# Fitting a minibinder to a phage ABA sandwich domain

Let's begin with an arginine. It stands on a helix of our target, a phage ABA sandwich domain-containing protein from Bacillus cereus, and offers a partner both a charged tip and a long hydrocarbon stem. Nearby lie a hydrophobic patch and the edge of a β-sheet.

Here is the target: MKKEKYVWNKEYTWDELNNFEKDELVAIFVMELDSIVGTEPNIEWYYNKYLEGGFHYTTFLPDALTLVRVLTKDNDIQFAVKYNGKEFMCCFHSITKTPIYSCCKTLEEAICLAALRHCKIEI

And here is our starting minibinder, 84 residues long: MMSKKLKEAIEEFEDFLEEAKEKDEWNYDNPSEEALKIAAKLFKNIIKAANDDDLFVELRLDGKSGRFKPFVFDPEEYMKKLKK

The arginine is the target's Arg69, and a binder loop lies against it. The binder's second helix covers the hydrophobic patch, its first strand pairs with the sheet edge, and its third helix reaches the target's His93 and Pro99. Every verdict on binding comes from scoring a predicted interface, so neither structures nor outcomes are measured.

## 1. L36M/K48L

With L36M/K48L, the design is predicted to bind far better than the start and becomes the running best. Both replacements sit in the binder's second helix. Leu36 touches only the target's Pro62, whereas the longer, flexible methionine also reaches Leu65 and Arg69. Binder Lys48 has no steady partner, but leucine there rests against the target's Tyr83. Broader hydrophobic contact is a plausible explanation, although we cannot divide the credit.

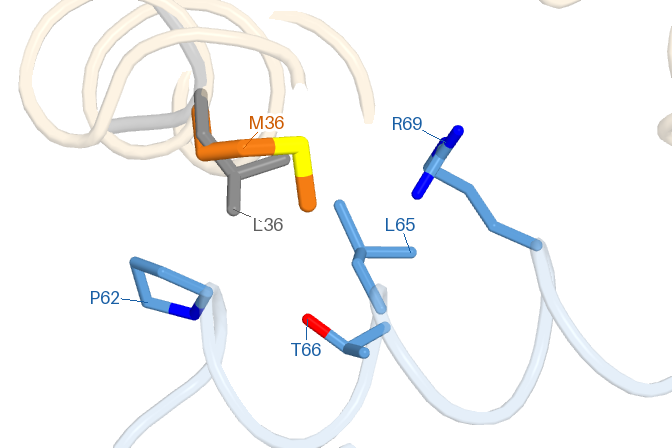
L36M, with the old side chain in gray, the new in orange, and target Pro62, Leu65, Thr66 and Arg69 in blue. The close-ups each come from a single predicted structure, whose polar contacts are dashed; the text follows the consensus of the predictions, so the two can differ.

## 2. F56W/L61Q

F56W/L61Q ranks better, and we carry both replacements forward. In the binder's first strand, Phe56 lies on the target's Lys82 and Tyr101; tryptophan's larger ring system also covers Ala80, Val81 and Met89. Further along, glutamine in place of binder Leu61 hydrogen-bonds to the target's Thr72 and the backbone of Arg69. Either the wider aromatic surface or the polar match could be responsible, or both.

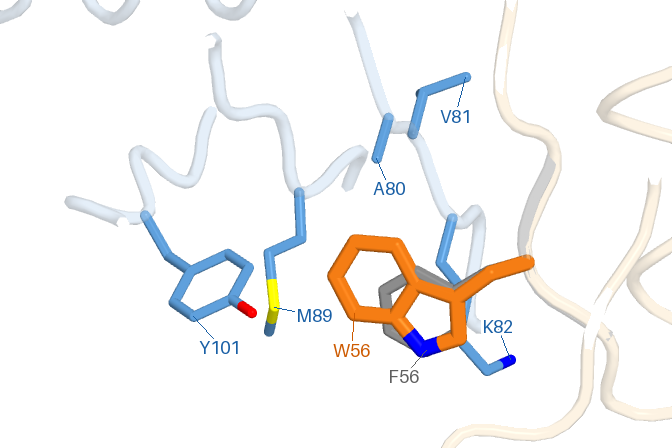
F56W beside target Ala80, Val81, Lys82, Met89 and Tyr101.

## 3. A40R/V57A

A40R/V57A is predicted to be severely damaging, so the running best stays. The complex cannot be modelled with confidence, which leaves us only the old contacts to reason from. Binder Ala40 sits against the target's Leu61 and Pro62, where arginine may not fit. Binder Val57 pairs its backbone with target Val81; alanine could do that too, but is less inclined to form a strand. Either replacement might be the cause.

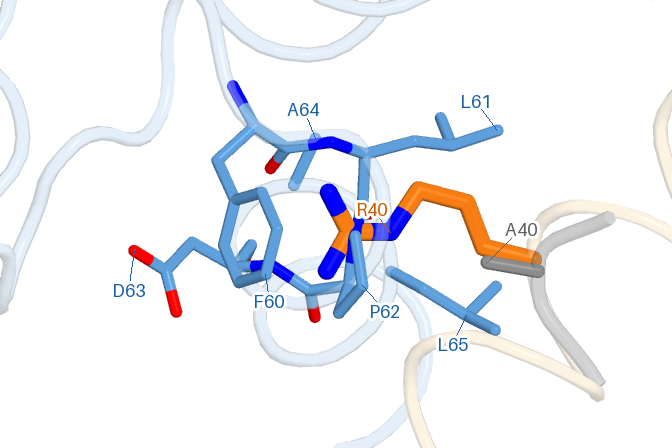
A40R laid onto the earlier design's pose, beside the target stretch from Phe60 to Leu65.

## 4. N30G/P75E

The next step, N30G/P75E, is predicted to be advantageous and gives us a new running best. Binder loop position 30 only grazes target Arg69, before and after. In the third helix, Pro75 has no steady contact, while glutamate forms a salt bridge with target Lys82. Binder Tyr78 also settles on the target's Ala80 and Tyr101, though the loop loses polar bonds to Arg69 and Lys73. It is tempting to credit the new charge, but removing proline may itself help the helix, and the glycine may contribute.

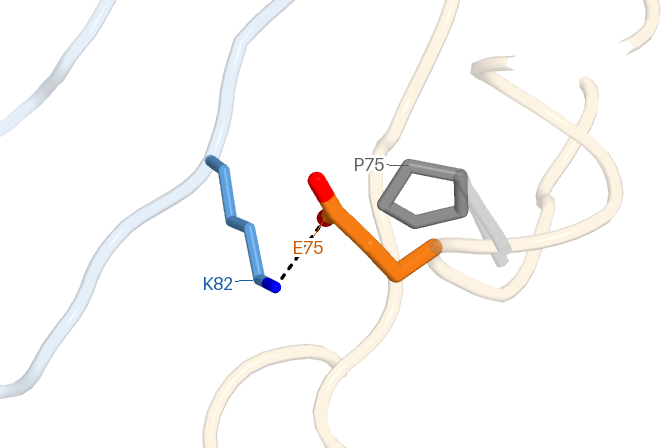
P75E shown with the target's Lys82.

## 5. N27T/N51G

N27T/N51G ranks about the same, and we keep the running best. Binder loop position 27 makes no lasting contact as either residue. In the second helix, Asn51 leans on the target's Tyr83 and Asn84, while glycine hardly reaches Tyr83. That contact apparently contributes little.

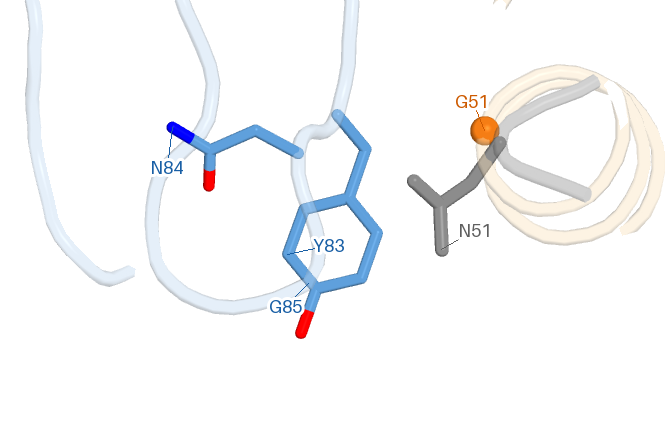
N51G next to target Tyr83, Asn84 and Gly85.

## 6. I47V/E58V

I47V/E58V is predicted to be tolerated, with no gain to carry forward. Shortening binder Ile47 keeps the target's Val81 and Phe88 in reach but gives up Leu107, which binder Phe43 picks up. On the strand, Val58 retains target Gln78 and adds Ala80. The packing seems simply to be redistributed.

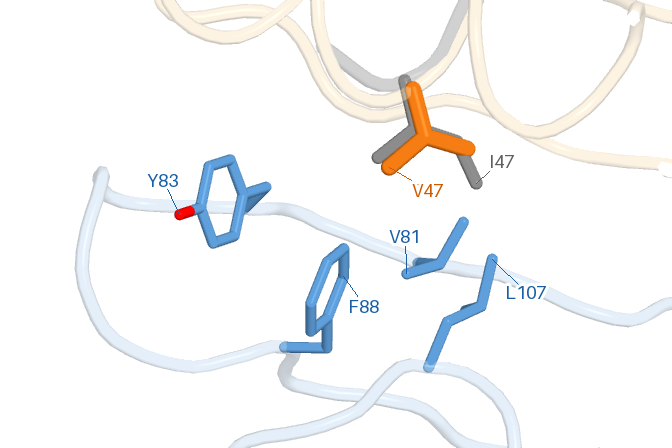
I47V among target Val81, Tyr83, Phe88 and Leu107.

## 7. Y28V/R60Y

Predicted binding hardly moves with Y28V/R60Y, so we set it aside. In the binder's loop, valine loses most of Tyr28's contact with target Lys73. On the strand, tyrosine lies against target Gln78 just as Arg60 does, suggesting that this contact needs no positive charge.

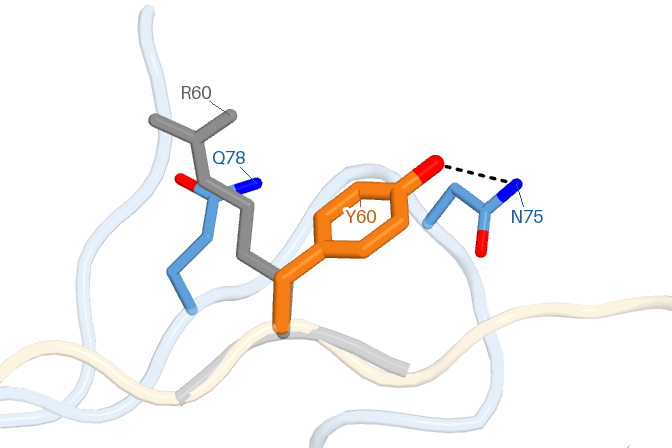
R60Y alongside target Asn75 and Gln78.

## 8. L48V/L82V

L48V/L82V ranks level with the running best, which stays. Both binder leucines become shorter: position 48 loses the target's Phe88 and only brushes Tyr83, while position 82 keeps Pro99 but loses His93. Since trimming Leu48 appears to cost so little, we may suspect that methionine matters more in step 1, though this does not prove it.

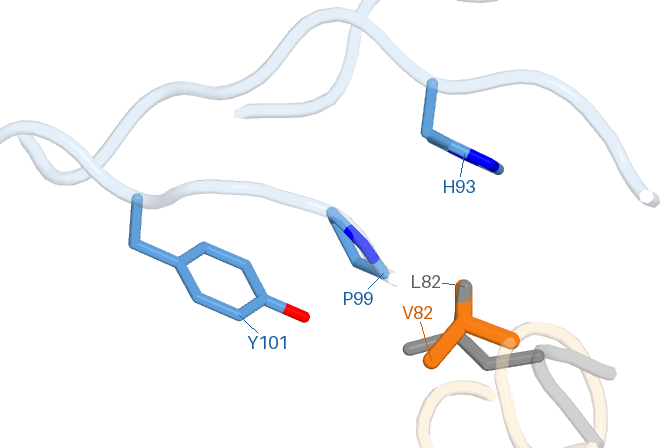
L82V near target His93, Pro99 and Tyr101.

## 9. N51S/L82F

Now N51S/L82F, which is predicted to bind about as well and is not adopted. Serine at binder position 51 keeps the target's Tyr83 and lets go of Asn84. Phenylalanine at 82 meets the same target residues as leucine, His93 and Pro99, so its extra bulk finds no new partner.

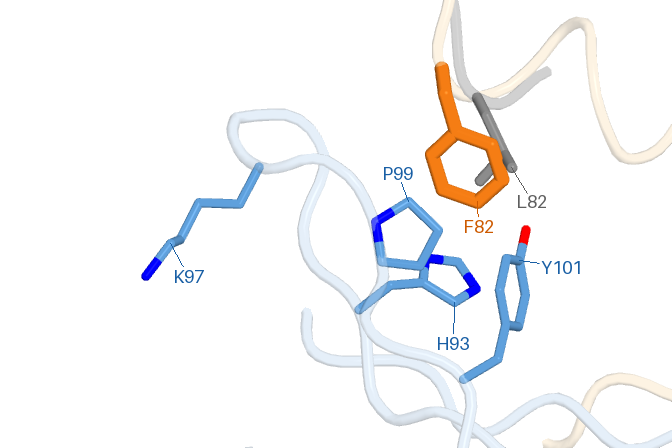
L82F with target His93, Lys97, Pro99 and Tyr101.

## 10. Y28R/F43L

Y28R/F43L is predicted to be neutral, leaving the running best in place. Arginine at binder position 28 loses tyrosine's contact with target Lys73. In the second helix, Phe43 spans the target's Leu65 and Phe79, whereas leucine reaches only Leu65. The contacts do not explain why these losses carry no clear cost.

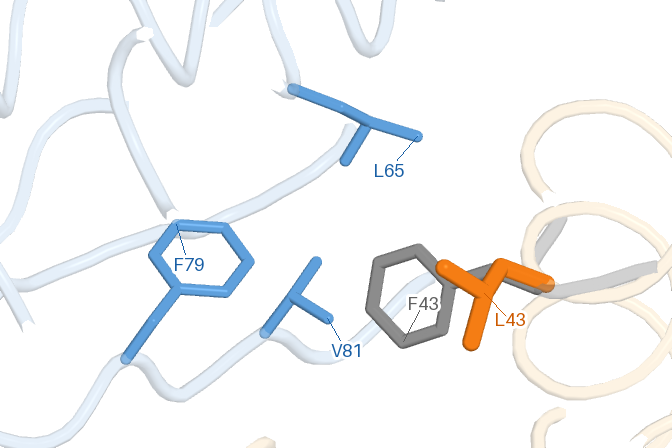
F43L facing target Leu65, Phe79 and Val81.

## 11. A39V/L55K

With A39V/L55K the ranking is essentially unchanged, and neither replacement is kept. Binder position 39, in the second helix, only skims target Leu65, and loop position 55 only skims target Lys82, both before and after. Such marginal contact may be why even a lysine near another lysine is tolerated.

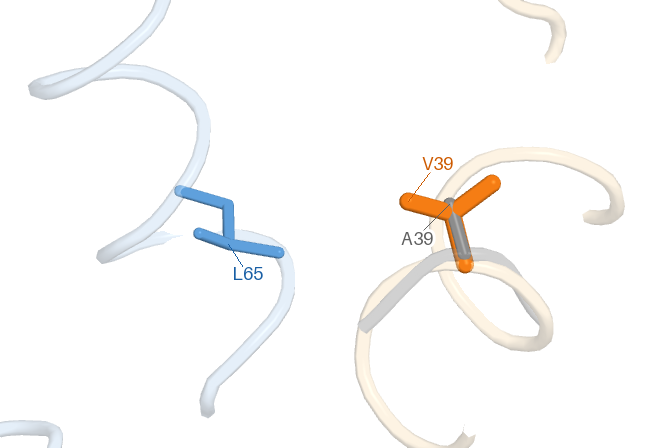
A39V beside the target's Leu65.

## 12. L59I/L82N

L59I/L82N ranks on a par with the running best and does not displace it. Binder position 59 keeps its backbone hydrogen bond to target Phe79, as we might expect of strand-friendly isoleucine, and now also packs against that residue. Asparagine at binder position 82 holds on to target His93 but not Pro99, so a hydrophobic side chain seems optional there.

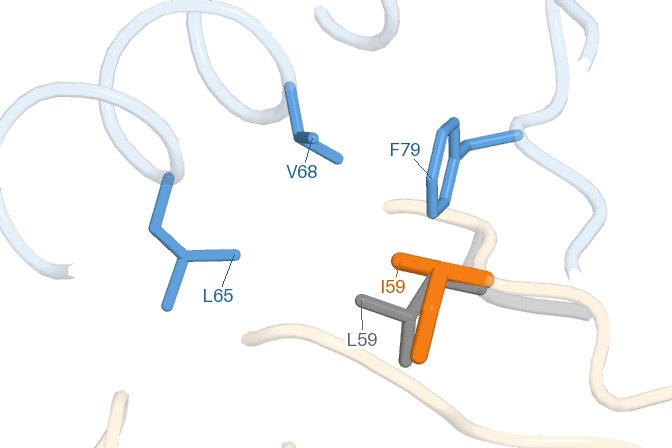
L59I with target Leu65, Val68 and Phe79.

## 13. E58V/Y78H

E58V/Y78H is predicted to be tolerated, and the running best stands. Valine at binder position 58 again touches the target's Ala80 as well as Gln78. In the third helix, histidine trades Tyr78's packing against target Ala80 and Tyr101 for a hydrogen bond to Tyr101. These exchanges may roughly balance.

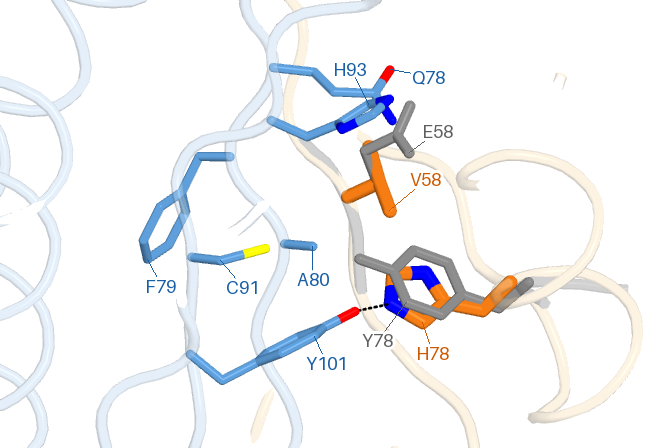
E58V/Y78H near target Gln78, Ala80, His93 and Tyr101.

## 14. A39N/R60I

A39N/R60I is predicted to bind worse, and we drop it. At binder position 39, a faint contact with target Leu65 gives way to an equally faint one with Arg69. Isoleucine at 60 largely loses the target's Gln78. Meanwhile, binder Pro31, Met36 and Lys37 lose target Arg69, Leu65 and Pro62, respectively. Asparagine, a poor helix former, may unsettle the second helix, but the strand replacement could also be to blame.

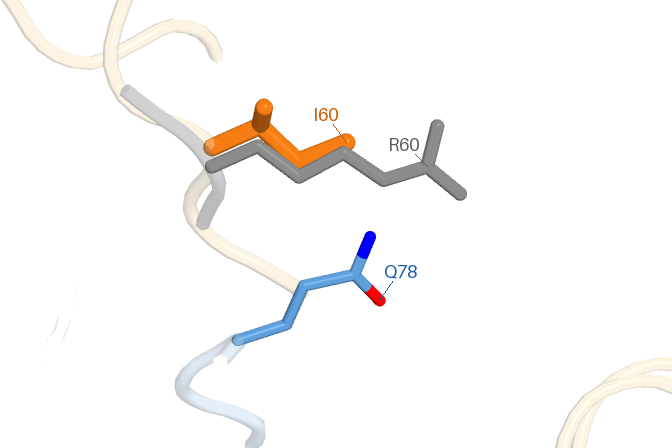
R60I next to the target's Gln78.

## 15. M36I/E75P

M36I/E75P ranks far worse and is discarded. Branched isoleucine at binder position 36 keeps target Pro62 but lacks methionine's reach to Leu65. Restoring Pro75 removes the salt bridge to target Lys82, and binder Phe43 also parts from target Phe79. Both positions belong to earlier gains, and either poorer packing of the second helix or a proline in the third could account for the fall.

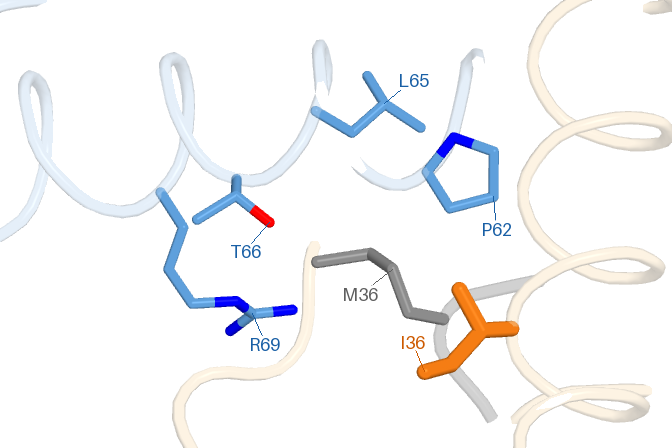
M36I among target Pro62, Leu65, Thr66 and Arg69.

## 16. I47V/E75A

I47V/E75A is predicted to bind much like the running best, which we retain. Binder Val47 again cedes target Leu107 to binder Phe43. Now notice position 75: alanine makes no salt bridge with target Lys82, yet the ranking holds. The bridge therefore looks dispensable, and its loss alone is unlikely to explain step 15.

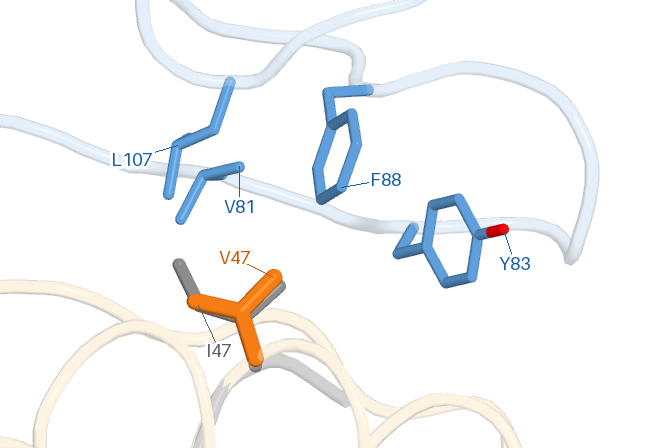
I47V shown against target Val81, Tyr83, Phe88 and Leu107.

## 17. M36E/F68I

M36E/F68I is predicted to be damaging and goes no further. Glutamate at binder position 36 gains a hydrogen bond to target Thr66 and a salt bridge with Arg69, but loses Leu65. In the binder's second strand, Phe68 covers the target's Leu65, Val68 and Arg69, while isoleucine makes no steady contact. Binder Gln61 loses its hydrogen bonds too. The new polar contacts apparently cannot repay these losses, though neither replacement is tested alone.

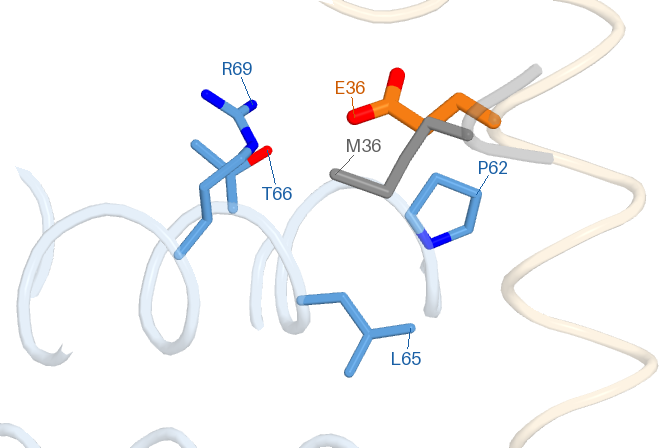
M36E facing target Pro62, Leu65, Thr66 and Arg69.

## 18. Y28R/G30K

Y28R/G30K ranks no differently to speak of, so the running best remains. Where binder Tyr28 rests on target Lys73, Arg28 makes backbone hydrogen bonds with Arg69 and Lys73. Binder Lys30 loses glycine's glancing contact with target Arg69. This loop seems able to rearrange its contacts with little consequence.

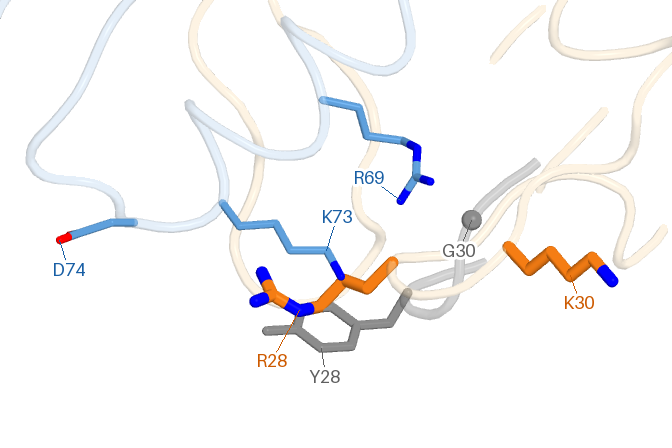
Y28R/G30K near target Arg69, Lys73 and Asp74.

## 19. Y28E/E75D

Y28E/E75D is predicted to be tolerated without benefit and is not kept. Glutamate at binder position 28 loses tyrosine's contact with target Lys73 and forms no steady bridge, despite the opposite charges. At binder position 75, the shorter aspartate preserves the salt bridge to target Lys82.

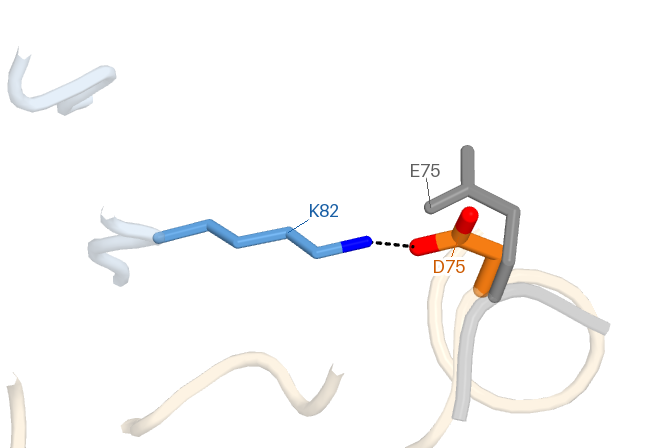
E75D alongside the target's Lys82.

## What this target wants

The best design overall comes from step 4. It carries N30G/L36M/K48L/F56W/L61Q/P75E, has a confidently modelled interface, and is predicted to bind far better than the start.

Here is its sequence: MMSKKLKEAIEEFEDFLEEAKEKDEWNYDGPSEEAMKIAAKLFKNIILAANDDDLWVELRQDGKSGRFKPFVFDEEEYMKKLKK

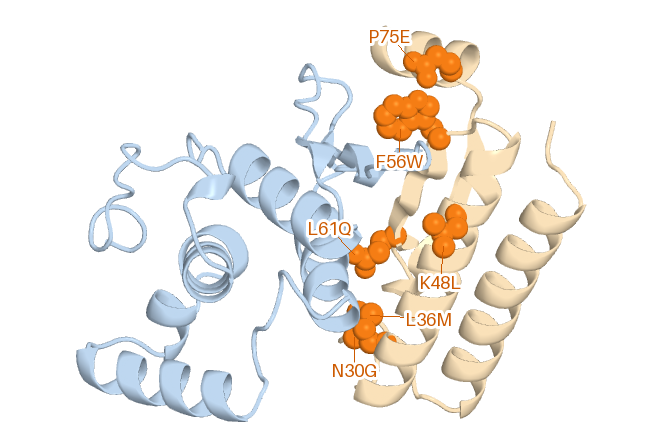
The final complex, with the target pale blue, the binder pale orange, and side chains that differ from the start as orange spheres.

The predictions favor a binder strand whose backbone, at positions 57 and 59, pairs with the target's Val81 and Phe79. On that strand they favor a broad aromatic at 56 together with a hydrogen-bonding glutamine at 61. Beside it they favor a hydrophobic face: flexible Met36 reaching target Leu65, small Ala40 against target Leu61 and Pro62, nonpolar residues at 43, 47 and 48, and Phe68 lying by the target's Arg69. Because the replacements come in pairs, these individual assignments remain inferences.

Binder positions 28, 51, 58 and 82 are permissive, and 75 accepts an acid or alanine. The combinations to avoid are bulk at 40 with a weaker strand former at 57, asparagine at 39 with isoleucine at 60, branching at 36 with proline at 75, and charge at 36 with loss of the ring at 68. Overall, the predictions favor preserving strand pairing and close hydrophobic packing over adding salt bridges.